Designing a minibinder for a Flavobacteriia HPt domain

The binder covers a mostly helical surface of an HPt domain-containing protein from Flavobacteriia. Aromatic rings, methionines and a valine make much of this patch oily, with polar and charged side chains alongside.

Target sequence: MTPNNQIKSNIVDLTFLNENFGQDYDSYSQMIVYFLEQSDEKVQQLKESVQTSDFINIKAAAHFLKSSFNVMGLKSTQSLIEMEHLSIQQSNIEKISELLKEVVIDFDESVVEYKRILSIVTAPK

Starting binder, 65 residues: GKKIEKILKLFRRLLNNPKIPPDDLDFIFGYLIKLIDKEDEDEEEKEEVKKILKEKFEDFKEDLQ

Predicted structure:
Amino acid sequence: MTPNNQIKSNIVDLTFLNENFGQDYDSYSQMIVYFLEQSDEKVQQLKESVQTSDFINIKAAAHFLKSSFNVMGLKSTQSLIEMEHLSIQQSNIEKISELLKEVVIDFDESVVEYKRILSIVTAPK
Amino acid sequence: GKKIEKILKLFRRLLNNPKIPPDDLDFIFGYLIKLIDKEDEDEEEKEEVKKILKEKFEDFKEDLQ
């Protein structure tokens, strides 16, 4: 057993969390809760905005989500960057819809994984 | 209080970390503001601290451009 039992994941990149909160599970868990709450709301807003071709709100949601996805180590950050770029040009809603599918799959997978991690960092010891 | 001091130390440490892309700091900053809001402190003190953090964060982002 190593002296430092860092949390590991094959689903999300925990580099930021482990480097900055690896010794502070209270802050670690609060960051996860913040991500789950705020990014779920933004993903729902993104879905609605894509459905209505609302480029202003697609841009705003994608801009928020690229930051949260990158910090929390999700795989589809580049899809969000491209969505933001296309929304600025007010173009290609079909490509934006395809990118949204990738983002939603990635987000849903990350929710399951972060709930697993949350149970670890909040477990009584 | 002591928790606000811990949040301020974290803020300074994150701003000094060259591995964090500036765009990622938007999400982290929102997290820190939310932590301050939850503290059991005087509301005027919390608003002043948040104002100072917002100004320093915006100044930091301007310096990186």

The binder's first helix lies against target Phe16, Asn20 and Phe21. Its second runs from target Ser67, Asn70 and Val71 toward Tyr34 and Gln30. All structures and outcomes here are computed predictions, with no binding measurements behind them. Each change is made to the best design so far and is kept only if it scores above that design.

Problem: What does K19E, a charge reversal in a binder loop, do?

Solution: The design scores about level with the start. Lys19 only grazes target Glu19, and the new glutamate finds no lasting partner, so charge here seems to matter little.

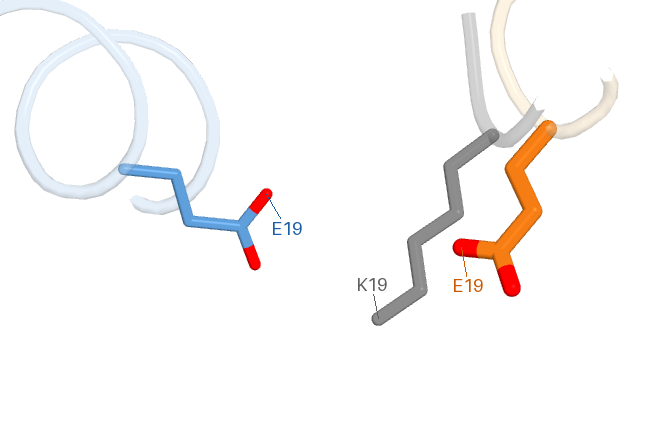
K19E beside target Glu19, with the old side chain in gray, the new one in orange and the target residue in blue. The close-ups each come from a single predicted structure, whose polar contacts are dashed; the text follows the consensus of the predictions, so the two can differ.

Problem: How does R13K fare in the first helix?

Solution: It roughly ties with the start. Arg13 hydrogen bonds to the backbone and side chain of target Asn20, while lysine just brushes target Glu19 and Asn20. Those bonds appear dispensable.

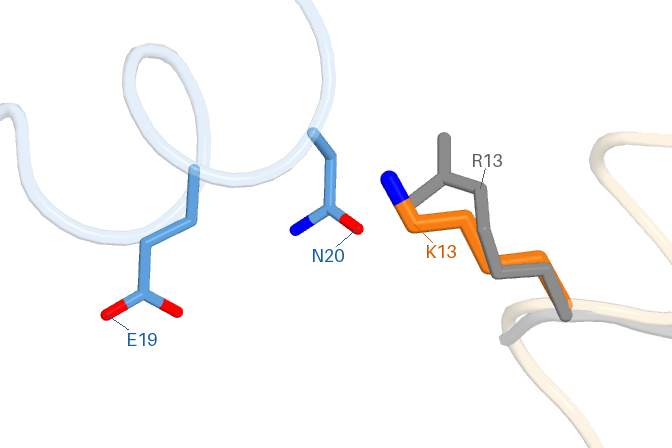
R13K with target Glu19 and Asn20.

Problem: What follows from D24L, early in the second helix?

Solution: This design scores below the start. Binder Asp24 hydrogen bonds to target Asn70, packs against Asn70 and Val71, and bonds through its backbone to target Ser67. The leucine cannot be placed reliably, so a need for a polar group here is a tentative inference.

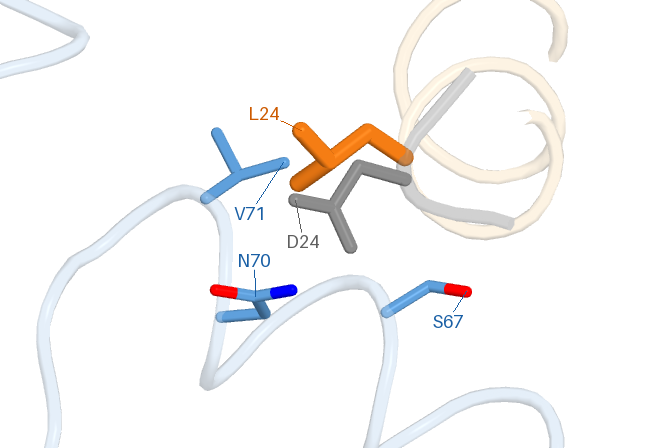
D24L with target Ser67, Asn70 and Val71.

Problem: What about D23S, which removes the neighboring charge?

Solution: The result is essentially unchanged. Serine keeps the hydrogen bond that binder Asp23 makes to target Ser67, a backbone interaction that needs no acidic side chain.

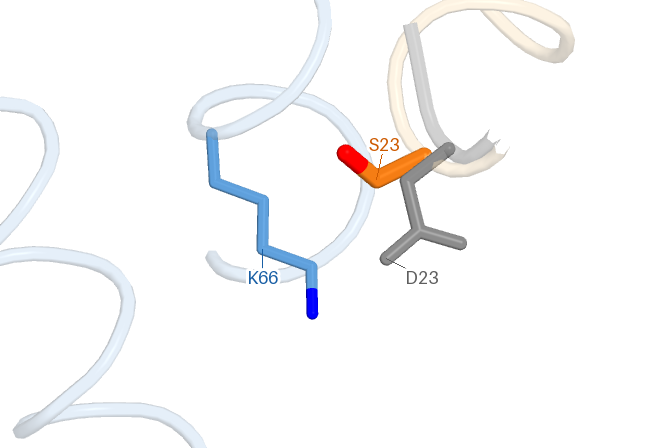
D23S with target Lys66.

Problem: F27Y adds a hydroxyl to a ring in the second helix. How does it score?

Solution: It scores above the start and is kept. Binder Phe27 nestles among target Met31, Tyr34, Phe35, Phe64, Ser67, Ser68, Val71 and Met72. Tyrosine retains all but Phe35 and Met72, and the backbone bonds from binder positions 24 and 27 to target Ser67 disappear. The contacts do not explain the gain.

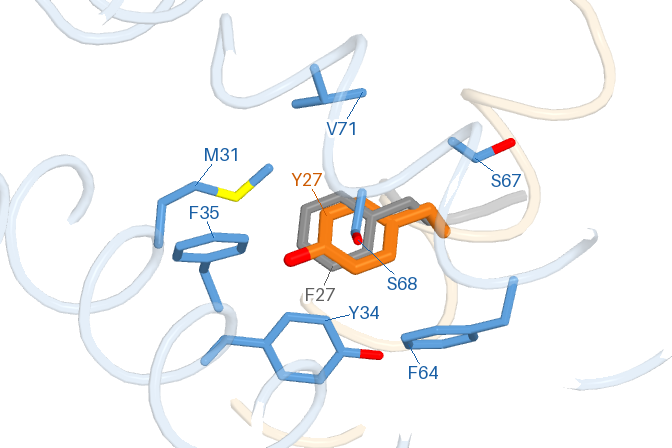
F27Y among target Met31, Tyr34, Phe35, Phe64, Ser67, Ser68 and Val71.

Problem: Y31F removes a hydroxyl one turn along. How does it score?

Solution: It scores far above the F27Y design and is carried forward. Both rings pack against target Phe21, Gln30, Met31 and Tyr34. Phenylalanine gives up a hydrogen bond to the backbone of target Ser27, while its own backbone gains one to target Tyr34. Burying a hydroxyl means stripping water from it, which may cost more in this oily site than its bond repays.

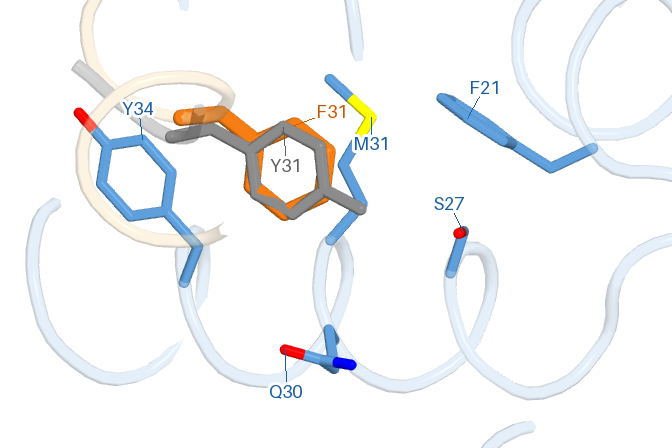
Y31F among target Phe21, Ser27, Gln30, Met31 and Tyr34.

Problem: What happens when L10K adds a charge to the first helix?

Solution: The design scores below the best so far. Leu10 rests on target Phe21, whereas lysine forms a salt bridge with target Asp24 and a hydrogen bond to target Ser27. Binder Ile28 and Phe31 lose packing on target Val71 and Phe21, respectively, and binder Lys3 loses its salt bridge to target Asp26. The new polar links apparently cannot cover these losses.

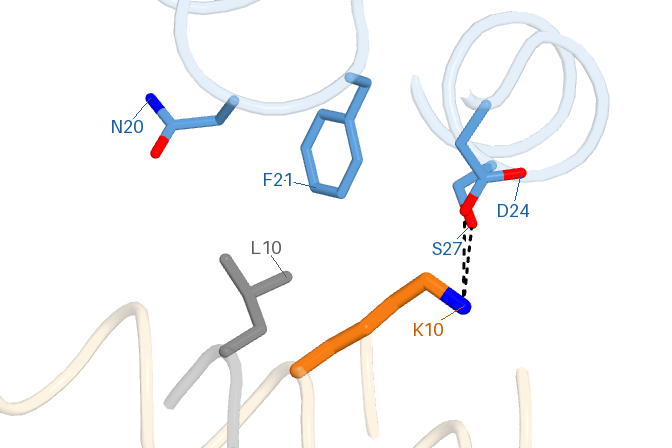
L10K with target Asn20, Phe21, Asp24 and Ser27.

Problem: D26E lengthens an acidic side chain in the binder's second helix. What is the effect?

Solution: Scoring above F27Y/Y31F, this becomes the best design so far. The aspartate has no stable target contact, and glutamate only skims target His63. Elsewhere, binder Lys3 and Leu35 gain contacts with target Ser27, and binder Asp24 regains its backbone bond to target Ser67. Aspartate is a poor helix former, so replacing it may help the helix settle.

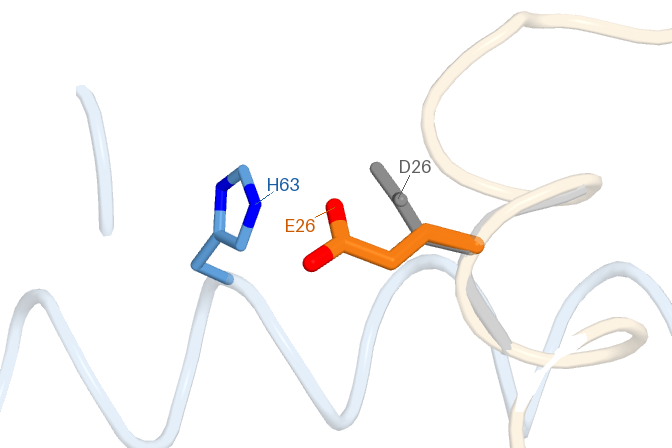
D26E beside target His63.

Problem: How does L10K fare with D26E in place?

Solution: It again scores below the best design so far. Leu10 now packs against target Asn20 and Phe21; lysine keeps the Phe21 contact and hydrogen bonds to the Asn20 backbone. Binder Arg13, Asp24 and Leu35 each lose an interaction. Both attempts suggest that a nonpolar side chain here better supports the surrounding interface.

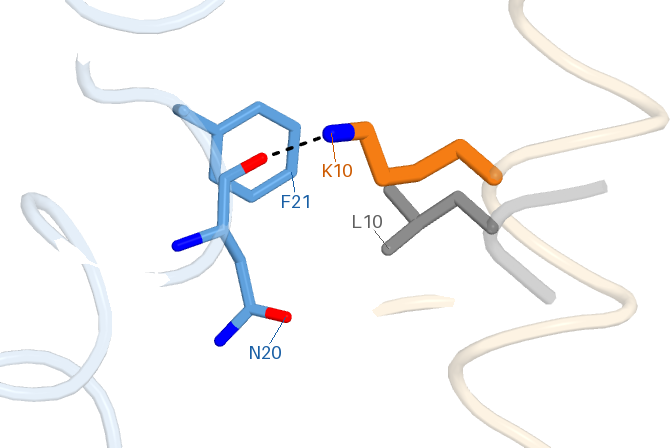
L10K with target Asn20 and Phe21.

Problem: What does K34N do in the second helix?

Solution: The change scores below the best design so far. Both side chains touch target Tyr34, and binder Phe31 gains a backbone bond to it, but binder Lys3, Leu10 and Leu14 lose contacts. Asparagine, shorter and less suited to helices, may shift how the binder sits.

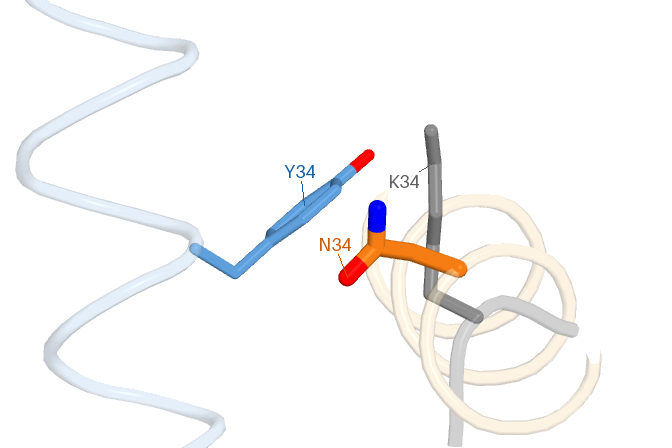
K34N beside target Tyr34.

Problem: D23L puts a hydrophobic residue early in the second helix. What results?

Solution: It scores far below the best design so far. By now binder Asp23 forms a salt bridge with target Lys66. Leucine packs against target Lys66, Ser67 and Asn70 and keeps the backbone bond to Ser67, but cannot pair charges. Binder Tyr27 gains contacts while Lys3 and Leu10 lose some. Since serine was tolerated earlier, oily bulk in a polar spot may matter as much as the missing charge.

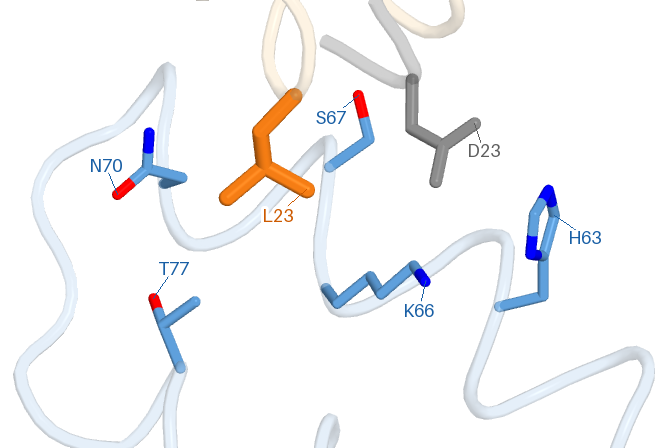
D23L with target His63, Lys66, Ser67, Asn70 and Thr77.

Problem: How does L35K, late in the second helix, compare?

Solution: It scores about even with the best design so far. Leu35 lies against target Ser27 and Gln30, and lysine hydrogen bonds to both, while binder Lys3 loses its links to target Asp26 and Ser27. The gains and losses seem to cancel.

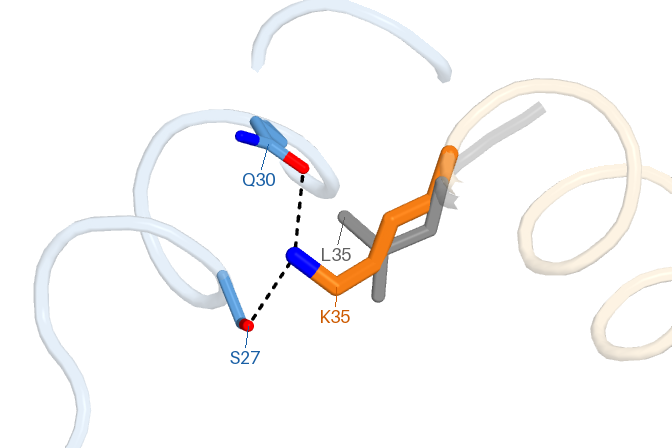
L35K with target Ser27 and Gln30.

Problem: Back in the loop, what does K19D do?

Solution: It makes no real difference. Neither residue holds a contact with the target, in keeping with the result for K19E.

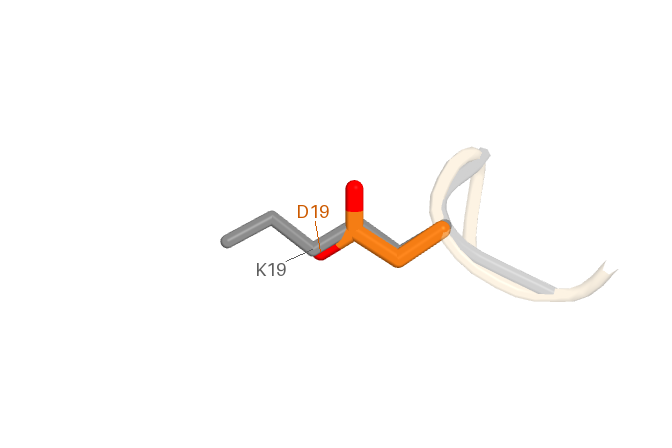
K19D, with no target residue near enough to draw.

Problem: What comes of placing proline in the second helix with K34P?

Solution: The design scores below the best so far. Proline packs against target Tyr34 as lysine does, so the contacts offer no explanation. Proline lacks the backbone hydrogen that helices use for bonding, and a less stable helix would fit K34N too.

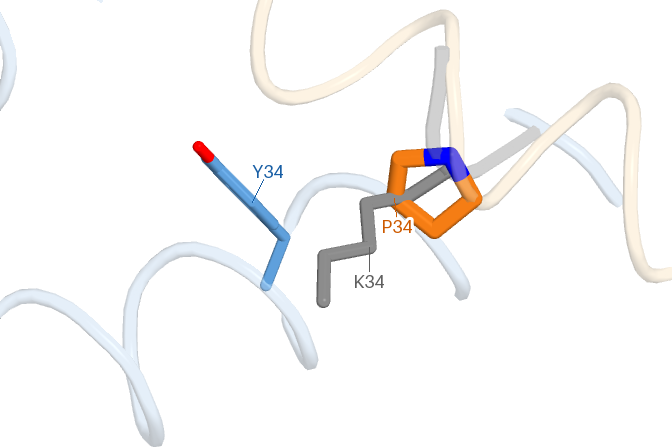
K34P beside target Tyr34.

Problem: L8I moves a side-chain branch in the first helix. How does it fare?

Solution: It is on a par with the best design so far. Neither side chain engages the target steadily, and binder Leu35 loses its packing on target Ser27 at no evident cost.

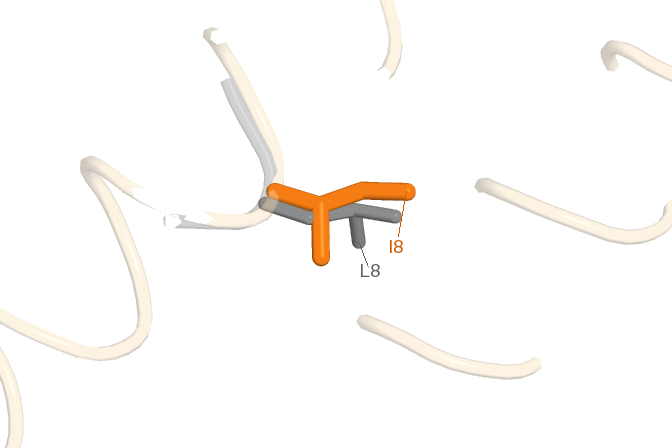
L8I, with no target residue close enough to show.

Problem: What is the effect of shortening a second-helix side chain with I36V?

Solution: The design scores much the same. Neither residue has a lasting target contact, and the binder seems to tolerate the smaller one.

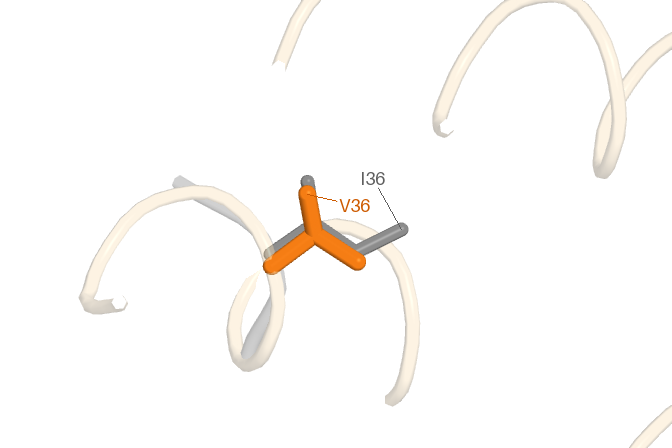
I36V, with no target residue within drawing range.

Problem: How does K38M, at the end of the second helix, score?

Solution: It comes out about level with the best design so far. Methionine packs against target Gln30, which Lys38 only grazes, but this extra contact appears to add little.

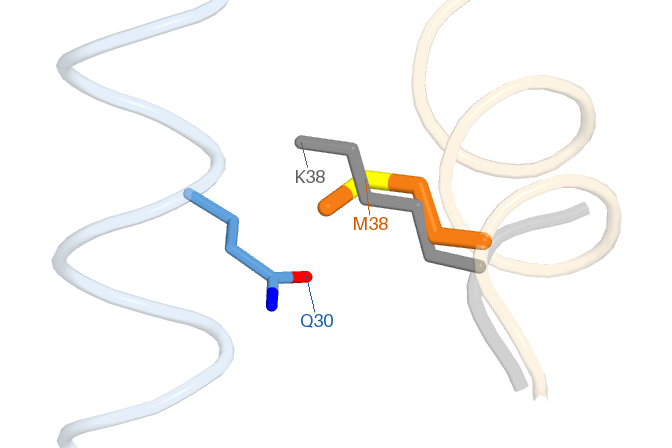
K38M beside target Gln30.

Problem: What happens when E26S replaces the binder's new glutamate?

Solution: The two designs score about alike, so Glu26 stays. Serine loses the faint touch on target His63, and binder Asp24 loses its backbone bond to target Ser67. The earlier gain may therefore owe more to removing aspartate than to either contact.

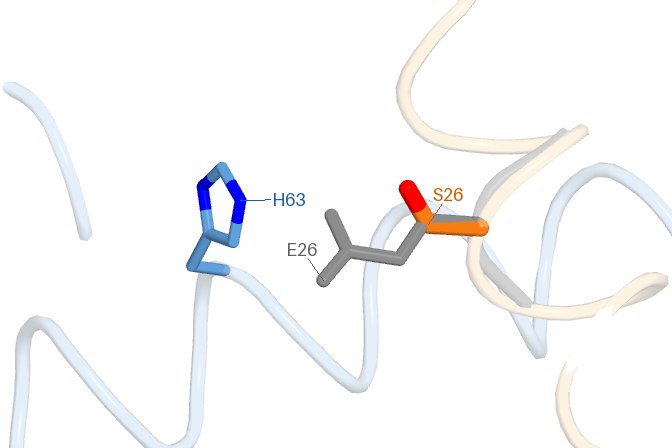
E26S beside target His63.

Problem: What does L14I do in the first helix?

Solution: It scores far below the best design so far. Leu14 packs against target Phe16, while isoleucine scarcely reaches target Phe16 or Asn20. Binder Asp24 and Leu35 also lose interactions, although Tyr27 gains packing on target Met31 and Glu39 no longer sits near the like charge of target Asp26. Branching closer to the backbone probably spoils the fit against Phe16.

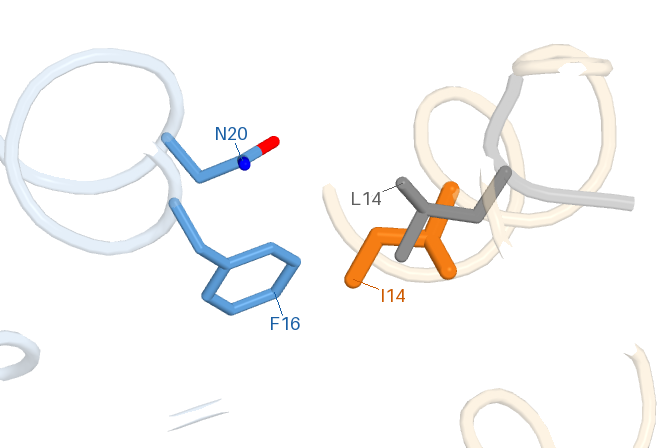
L14I with target Phe16 and Asn20.

The best design overall is F27Y/Y31F/D26E, which scores far above the start and has a confidently predicted interface.

Final sequence: GKKIEKILKLFRRLLNNPKIPPDDLEYIFGFLIKLIDKEDEDEEEKEEVKKILKEKFEDFKEDLQ

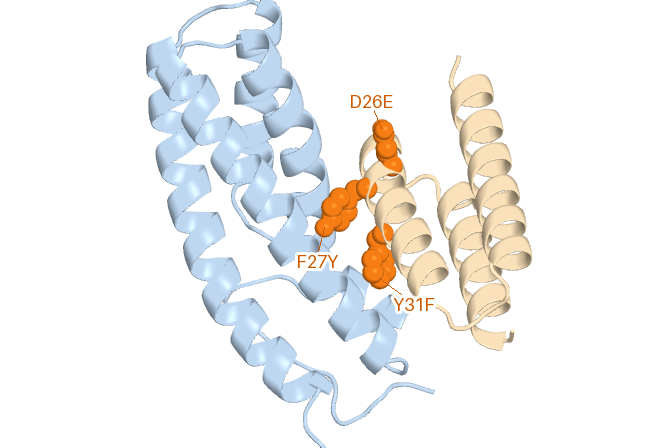
The final complex, with the target in pale blue, the binder in pale orange and the side chains changed from the start as orange spheres.

For this target, the predictions favor an aromatic pair at the center of the binder's interface: Tyr27 against target Tyr34, Phe64, Ser67, Ser68 and Val71, and Phe31 against target Phe21, Gln30, Met31 and Tyr34. They also favor leucines at binder positions 10 and 14, covering target Phe21 and Phe16. Binder Ile28 adds packing on target Phe16 and Val71, though it is never varied.

Near target Lys66, Ser67 and Asn70, the predictions favor small polar residues, with aspartate serving at binder positions 23 and 24. Lysine suits binder position 34, and glutamate or serine suits 26. Binder positions 8, 13, 19, 35, 36 and 38 tolerate the changes tried. For predicted binding, the choices to avoid are leucine at 23 or 24, lysine at 10, isoleucine at 14, and poor helix formers such as asparagine or proline at 34.